# Pairing a helical minibinder with ribonuclease VapC

This site on the bacterial ribonuclease VapC poses a mixed chemical problem. Nonpolar side chains on its helices lie close to loops and acidic residues, so a binder must cover greasy surface while leaving polar groups with either a partner or access to water. Here an 87-residue minibinder approaches the site with its second and third helices. All structures and binding effects described are predicted by computation; none is measured in a laboratory.

Target sequence: MDTSLLVRYLTGDPPHLAERAAQVLDGEETLGLTEVALVETAYVLESVYGVPRKEVVDALLALLQKENLKAVGGDKDLWMRALLLCRPSKRVSFGDALIWAAALASGVRRVYTLDARFPREEIQVGP

Starting binder sequence: SLMEKLFKKARKLGSGLKNFTRALENLEYFVKRNGKKLKNKLNFARFMLIVGRALKAIKEEVKDEKVAKELKKEFLELVEEIKKKYQ

A model of the two together, with the target as the first chain:
Amino acid sequence: MDTSLLVRYLTGDPPHLAERAAQVLDGEETLGLTEVALVETAYVLESVYGVPRKEVVDALLALLQKENLKAVGGDKDLWMRALLLCRPSKRVSFGDALIWAAALASGVRRVYTLDARFPREEIQVGP
Amino acid sequence: SLMEKLFKKARKLGSGLKNFTRALENLEYFVKRNGKKLKNKLNFARFMLIVGRALKAIKEEVKDEKVAKELKKEFLELVEEIKKKYQ
């Protein structure tokens, strides 16, 4: 399941592609969702569609609650927690939040980054 | 209808309202297809995402603050009308 499908579904734009996306997403089949598709969708909504950060986060949180969407290579609960880190402001990027989630899902206790804005919740951050 | 009035107003304000008009078109089609399912949390989030896009478009595309405030007021009246009809 790719970024274009998610963007059409969430924005309703254009309507005919949104309808086709809804046939897939609102169907009965189990669908895989990757971290890459999630972060790219967040970027497109915010940077291309100009959606305010809080609305992007809330839409993705609601999307992740669909029972037929399964995380591939990650953890939906950690992705939702990562999205919540992004909600108050643009300080934490969607990419960094999802790297944080991947580290927690894998059991990694330390992340090496030069980005001072990287989230420090529940993990050690440094060079 | 409030929807029709908003489309007419956007045309009168000029070609600079491209993103607002597109969001309004998306909202019209979304409500037509999904209005009866607006109580569903995800569908409400999708609805609000379009609303948020429209509000941001007004802020960015309408330079006269008085005109922006009036357009926003009218748009929010439409949003409340939709919510009352389907929720």
């Amino acid at each position: 399941m790719d970024t274009s499908l998610l963007v059409r579904y969430l924005t309703g734009d254009p309507p005919h592609l949104a309808e086709r996306a809804a046939q897939v997403l609102d169907g009965e089949e189990t669908l895989g969702l990757t971290e890459v598709a999630l972060v790219e969708t967040a970027y497109v909504l915010e940077s291309v569609y100009g959606v305010p950060r809080k609305e992007v986060v809330d839409a993705l949180l609601a999307l992740l609650q669909k029972e037929n969407l399964k995380a591939v290579g990650g953890d939906k609960d950690l992705w939702m927690r990562a999205l919540l880190l992004c909600r108050p402001s643009k300080r934490v990027s969607f990419g960094d939040a999802l790297i944080w989630a991947a580290a927690l899902a894998s059991g990694v206790r330390r992340v090496y980054t030069l980005d001072a804005r990287f989230p420090r919740e529940e993990i050690q951050v440094g060079p | 209808s409030l929807m029709e009035k908003l489309f007419k107003k956007a045309r009168k304000l000029g070609s600079g309202l491209k993103n607002f008009t597109r969001a309004l078109e998306n909202l019209e089609y979304f409500v037509k297809r999904n209005g009866k399912k607006l109580k569903n949390k995800l569908n409400f989030a999708r609805f609000m995402l379009i609303v948020g896009r429209a509000l941001k478009a007004i802020k960015e595309e309408v330079k006269d603050e008085k005109v922006a405030k009036e357009l926003k007021k009218e748009f929010l009246e439409l949003v409340e009308e939709i919510k009352k009809k389907y929720q």

Binder helix 2 follows the target from the Asp13 loop to Glu19, while helix 3 covers a largely nonpolar surface that includes target Tyr9, Leu10, Val51 and Leu63. Every substitution is in the binder, and each mutant is made from, and compared with, the best design so far.

## Helix 3 and the nonpolar surface

L42W leaves predicted binding about the same and is not kept. Binder Leu42 rests against target Tyr9, Ala62, Leu63 and Lys66, whereas tryptophan retains only Lys66. A new hydrogen bond from binder Lys41 to target Gln65 may offset the lost packing.

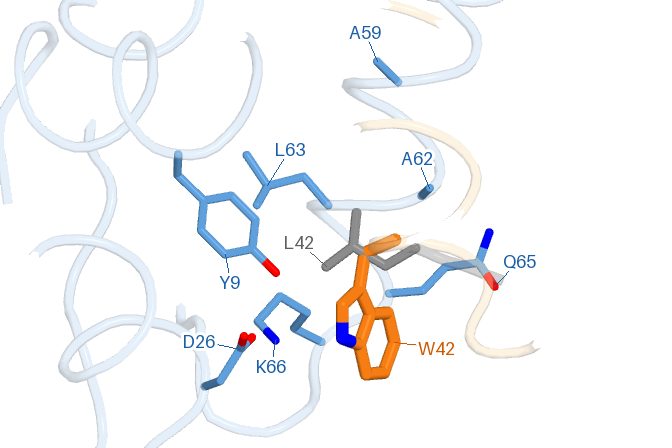
L42W, with the old side chain in gray, the new one in orange and target residues, including Tyr9, Gln65 and Lys66, in blue. The close-ups each come from a single predicted structure, whose polar contacts are dashed; a bond that most other predictions lack is treated as absent in the text.

Y29F+R46K, spanning both helices, also performs on a par with the starting design and is set aside. Phenylalanine touches target Pro15 as tyrosine does. Lysine preserves the packing of binder Arg46 against target Tyr9 and Leu10 but loses its hydrogen bond to the Tyr9 backbone, suggesting that this bond is dispensable here.

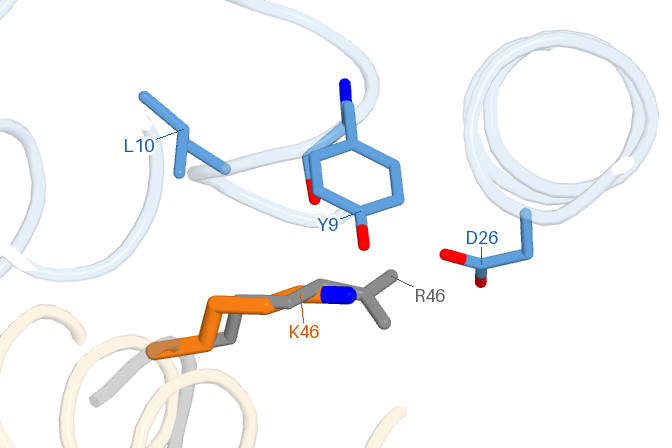
R46K beside target Tyr9, Leu10 and Asp26.

R46L underperforms by a wide margin in silico. Arginine's contacts with target Tyr9 and Leu10 cannot be compared with leucine's, because the mutant has no reliably modelled pose. Given the tolerance for lysine, the position may need length, positive charge or both.

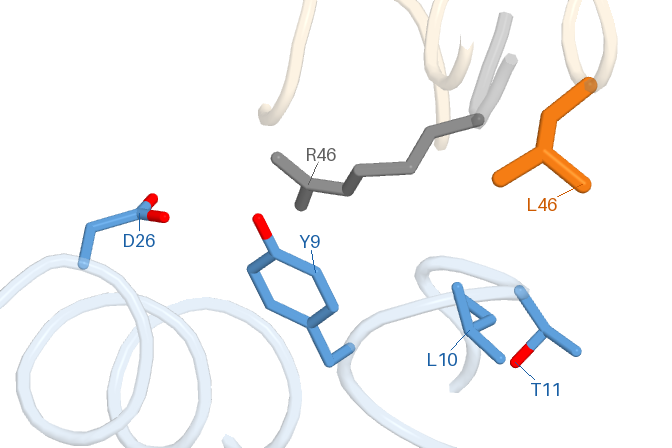
R46L near target Tyr9, Leu10 and Thr11.

R46G is predicted to weaken binding greatly. Glycine has no side chain to lay against target Tyr9 and Leu10, and its flexibility may also destabilize helix 3. The binder's placement is again uncertain.

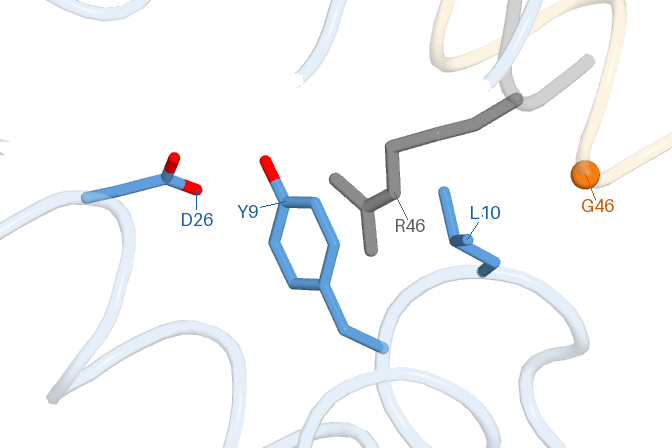
R46G with target Tyr9, Leu10 and Asp26.

L49F makes little computed difference, so leucine stays. Both side chains meet target Leu10, Leu45 and Val51, and the ring trades Thr11 for Glu55 and Ala59. This patch seems to accommodate a larger hydrophobic group without rewarding it.

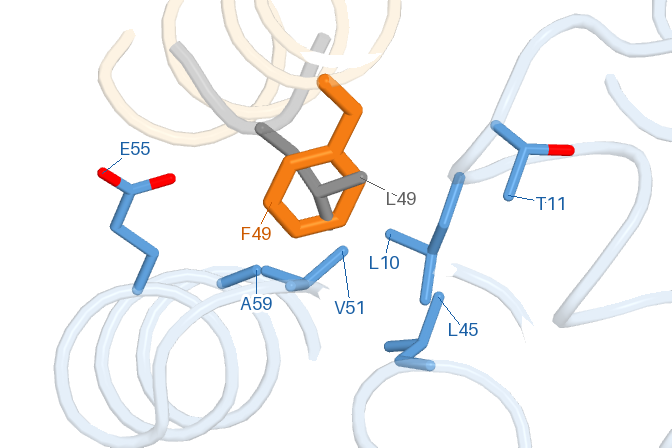
L49F among target Leu10, Leu45, Val51, Glu55 and Ala59.

R53Y outperforms the starting design in silico and becomes the best design so far. Binder Arg53 hydrogen-bonds to the backbone of target Thr11 and lies against Tyr49 and Val51, while tyrosine in this model touches only target Tyr49. The contacts alone do not explain the gain, though an aromatic ring may cost less to withdraw from water than a charged group.

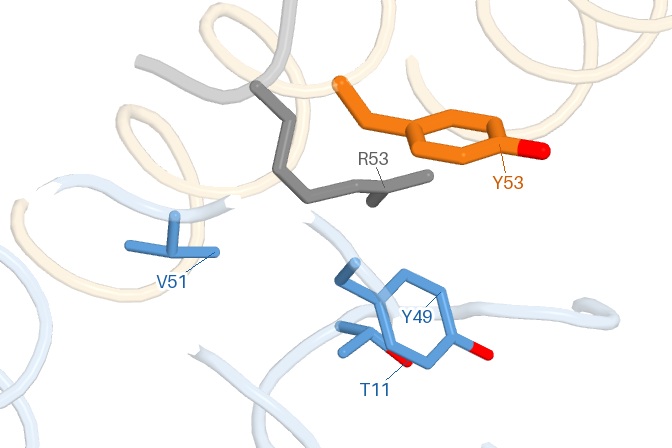
R53Y alongside target Thr11, Tyr49 and Val51.

With R46Y+L49I, predicted binding weakens sharply. Binder Arg46 and Leu49 both adjoin target Leu10 beforehand, but no dependable arrangement emerges for their replacements. Losing arginine is a plausible cause, given R46L and R46G, although the effect of isoleucine cannot be separated.

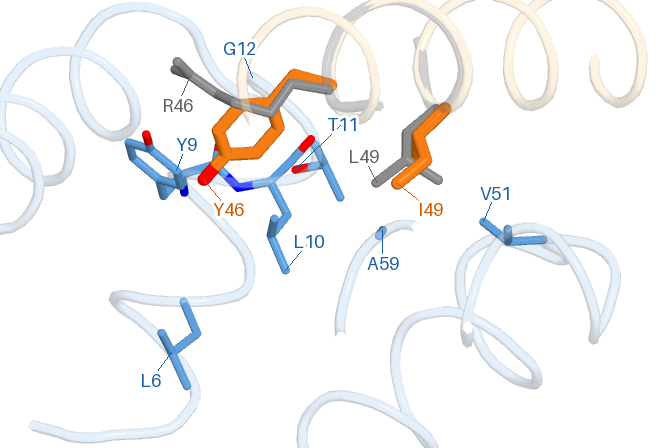
R46Y+L49I laid onto the earlier design's pose, near target Tyr9, Leu10, Val51 and Ala59.

## Helix 2 and the target's Asp13 loop

N26Y strongly underperforms in silico. Like binder Asn26, tyrosine contacts target Gly12 and hydrogen-bonds to Asp13, and it reaches Pro15 as well. Nothing in these contacts accounts for the penalty; perhaps the bulky ring is awkward so close to the loop.

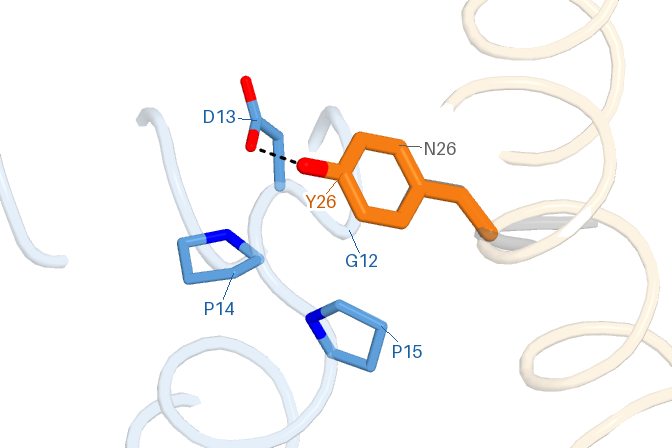
N26Y against target Gly12, Asp13, Pro14 and Pro15.

R22L is predicted to weaken binding. Binder Arg22 forms a salt bridge with target Asp13, whereas the shorter, uncharged leucine finds no lasting partner. Loss of the charge pair is the likely reason.

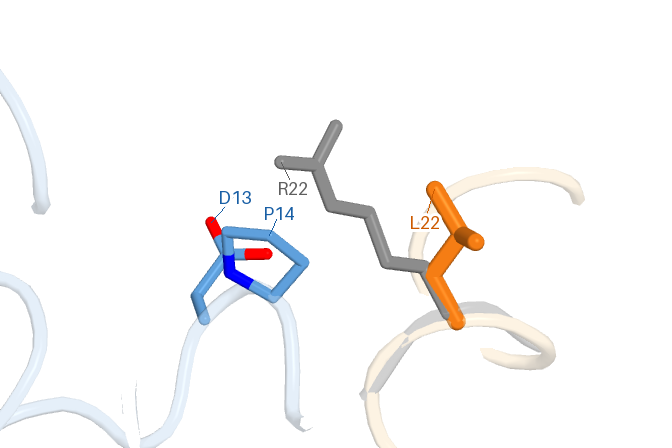
R22L near target Asp13 and Pro14.

E25K+E28R is predicted to strengthen binding, and both substitutions join Tyr53 in the best design so far. Before and after, binder position 25 only grazes target Pro15, and position 28 has no persistent target contact. Replacing acids with bases may improve long-range attraction to target Asp13, Glu19 and Asp26, but neither substitution can be credited alone.

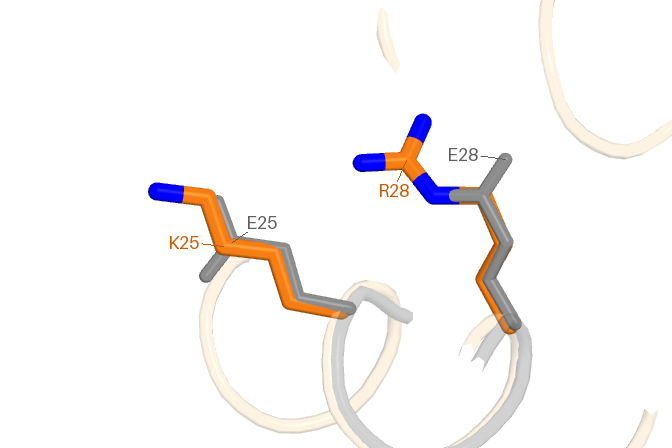
E25K+E28R, with no target residue close enough to be drawn.

## The target's Leu63 patch and Asp13 loop

L42Y underperforms severely in silico. Binder Leu42, on helix 3, nestles among target Tyr9, Ala62, Leu63 and Lys66, but the tyrosine mutant cannot be placed with confidence. A rigid ring with a polar tip may fit this patch less readily than leucine.

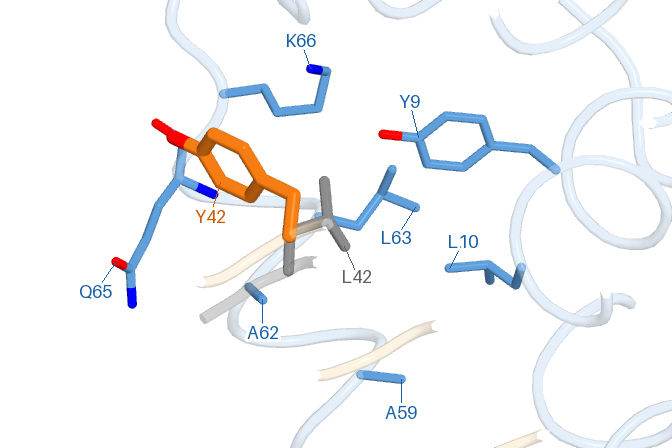
L42Y amid target Tyr9, Ala62, Leu63 and Lys66.

K25V+N26L roughly matches the best design so far in silico and is not adopted. Valine gives up the glancing contact with target Pro15. Leucine still touches target Asp13 and Pro15 but loses Gly12 and the Asp13 hydrogen bond. Elsewhere, binder Leu49 gains target Leu45, and binder Lys56 leaves target Tyr49. The hydrogen bond from position 26 appears nonessential, although compensation is possible.

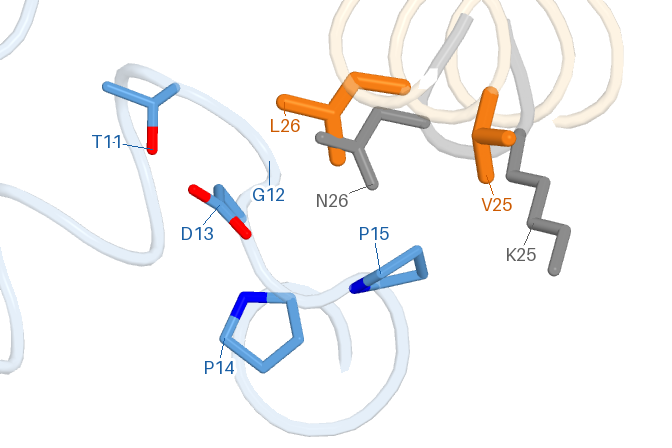
K25V+N26L beside target Gly12, Asp13 and Pro15.

L42W, now in a binder carrying Lys25, Arg28 and Tyr53, is predicted to weaken binding greatly. Leucine's packing around target Leu63 gives way to an unresolved pose. Since the same substitution is neutral in the starting design, tolerance for bulk here seems to depend on the rest of the binder, for reasons the contacts do not reveal.

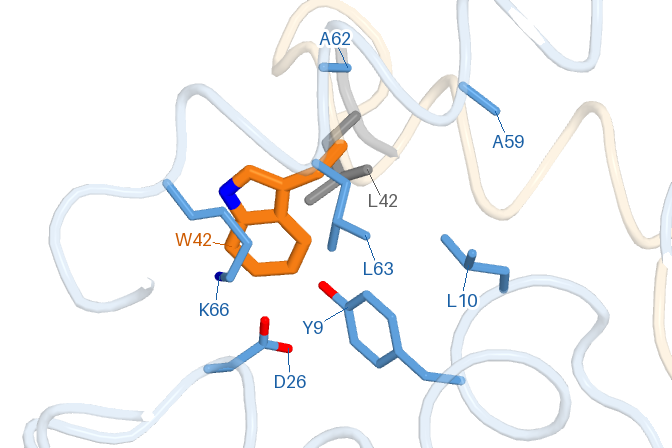
L42W with target Tyr9, Ala62, Leu63 and Lys66.

R22H+N26Y underperforms heavily in silico. The original residues both engage target Asp13, by salt bridge and hydrogen bond respectively, and the mutant yields no trustworthy pose. Histidine, shorter and mostly neutral, is probably a poor stand-in for arginine, but N26Y alone carries a large penalty in an earlier design and could suffice.

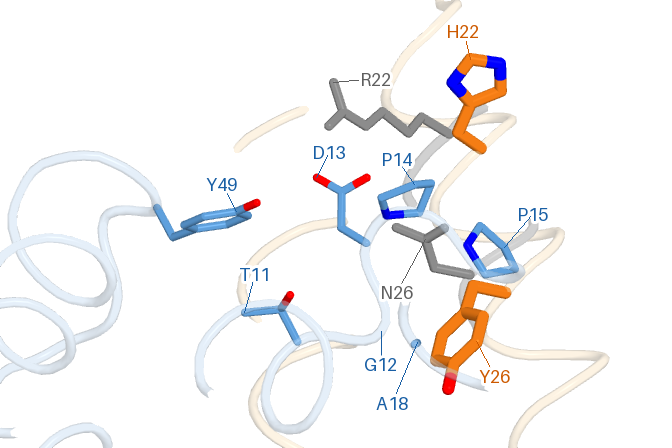
R22H+N26Y near target Gly12, Asp13, Pro14 and Pro15.

## Helix 2 from the loop to target Glu19

N26A outperforms the best design so far in silico and is carried forward. Alanine stays against target Gly12 and Asp13, surrendering the hydrogen bond and the Pro15 contact. Binder Lys56 loses target Tyr49, but binder Tyr29 gains packing with target Gly12 and Ala18 and a hydrogen bond to the Glu19 backbone. A small, helix-favoring residue may let helix 2 settle more snugly, consistent with the penalty for tyrosine and the lack of gain in the leucine-bearing mutant.

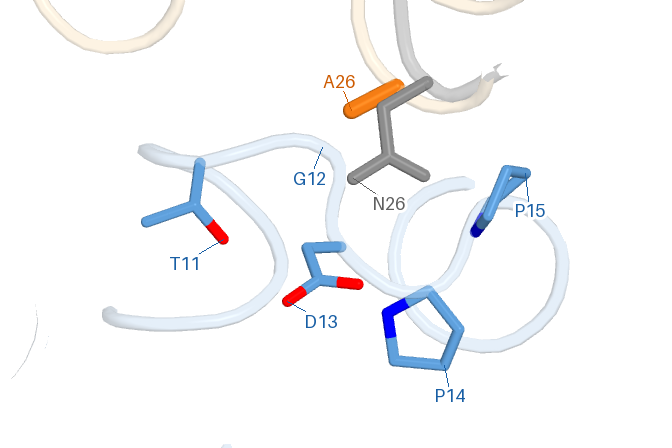
N26A facing target Gly12, Asp13 and Pro15.

Y29I leaves predicted binding essentially unchanged, and tyrosine is retained. Binder Tyr29 spans target Gly12, Pro15, Ala18 and Glu19, hydrogen-bonding to the last, while isoleucine keeps only Pro15. Binder Ala26 also loses touch with the loop, and binder Arg33 with target Ala22. Why these losses cost so little is unclear, which cautions against attributing the benefit of N26A to Tyr29's contacts.

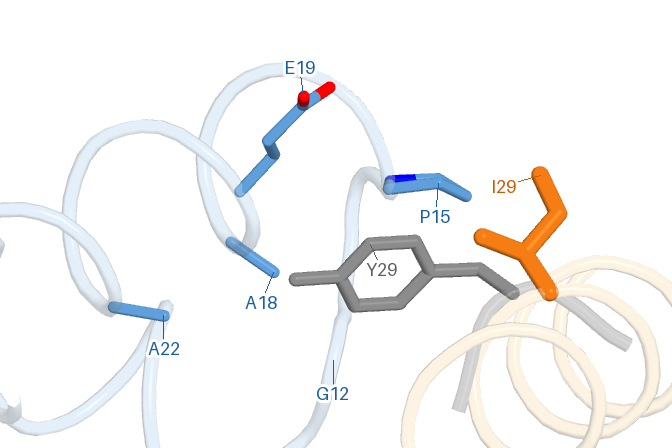
Y29I beside target Gly12, Pro15, Ala18 and Glu19.

R33Y+L49N is predicted to weaken binding by a large margin. On helix 2, Arg33 forms salt bridges with target Glu19 and Asp26, whereas tyrosine makes no sustained contact. On helix 3, asparagine merely brushes the surface that leucine covers, including target Leu10, Leu45 and Val51. Binder Ala26 and Tyr29 lose some packing too. Either the broken charge pairs or a polar amide on a greasy patch could be responsible, or both.

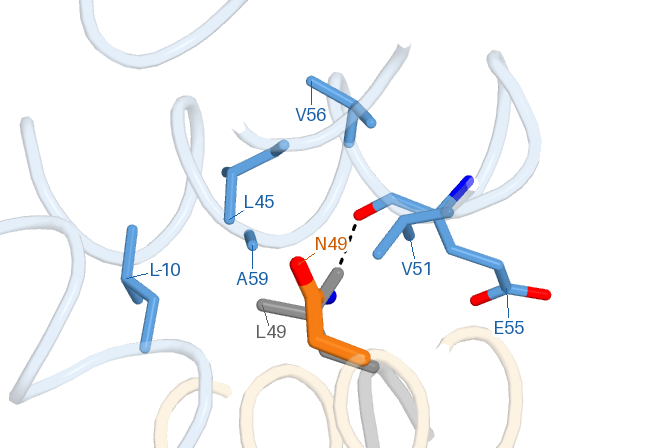
L49N among target Leu10, Leu45, Val51 and Ala59.

## The interface as a whole

The best design overall carries E25K+N26A+E28R+R53Y. It far outperforms the starting design in silico, and its interface is modelled with confidence.

Final binder sequence: SLMEKLFKKARKLGSGLKNFTRALKALRYFVKRNGKKLKNKLNFARFMLIVGYALKAIKEEVKDEKVAKELKKEFLELVEEIKKKYQ

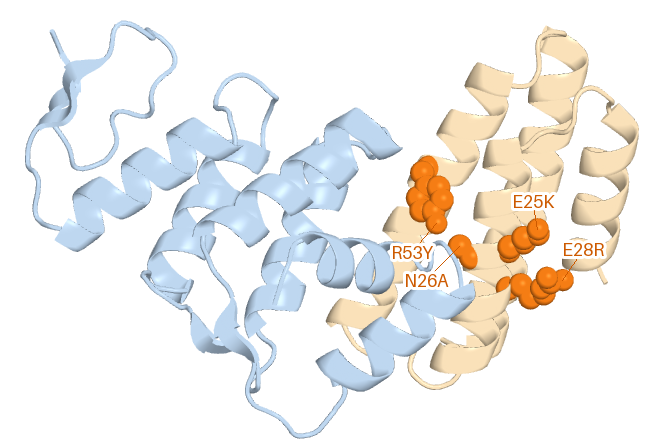
The final complex, with the target in pale blue, the binder in pale orange and the side chains that differ from the start as orange spheres.

On binder helix 3, the predictions favor hydrophobic packing around a long, basic residue. Leucine suits position 42, against target Tyr9 and Leu63, and leucine or phenylalanine suits position 49, over target Leu10 and Val51. Between them, position 46 takes arginine, with lysine apparently tolerated. Position 53 prefers tyrosine to arginine; in the final model it lies against target Thr11, Tyr49 and Val51 and hydrogen-bonds to the Thr11 backbone.

On helix 2, they favor positive charge and little bulk beside the loop. Binder Arg22 pairs with target Asp13, and binder Arg33 with target Glu19 and Asp26, although Arg33 is never varied alone. Lys25 and Arg28 help the binder when introduced together, alanine does best at position 26, and position 29 accepts several side chains able to cover target Pro15.

The computed results argue against aromatic rings at binder position 42, leucine or glycine at 46, tyrosine at 26 and loss of the charge at 22. They also disfavor removing Arg33 while making position 49 polar.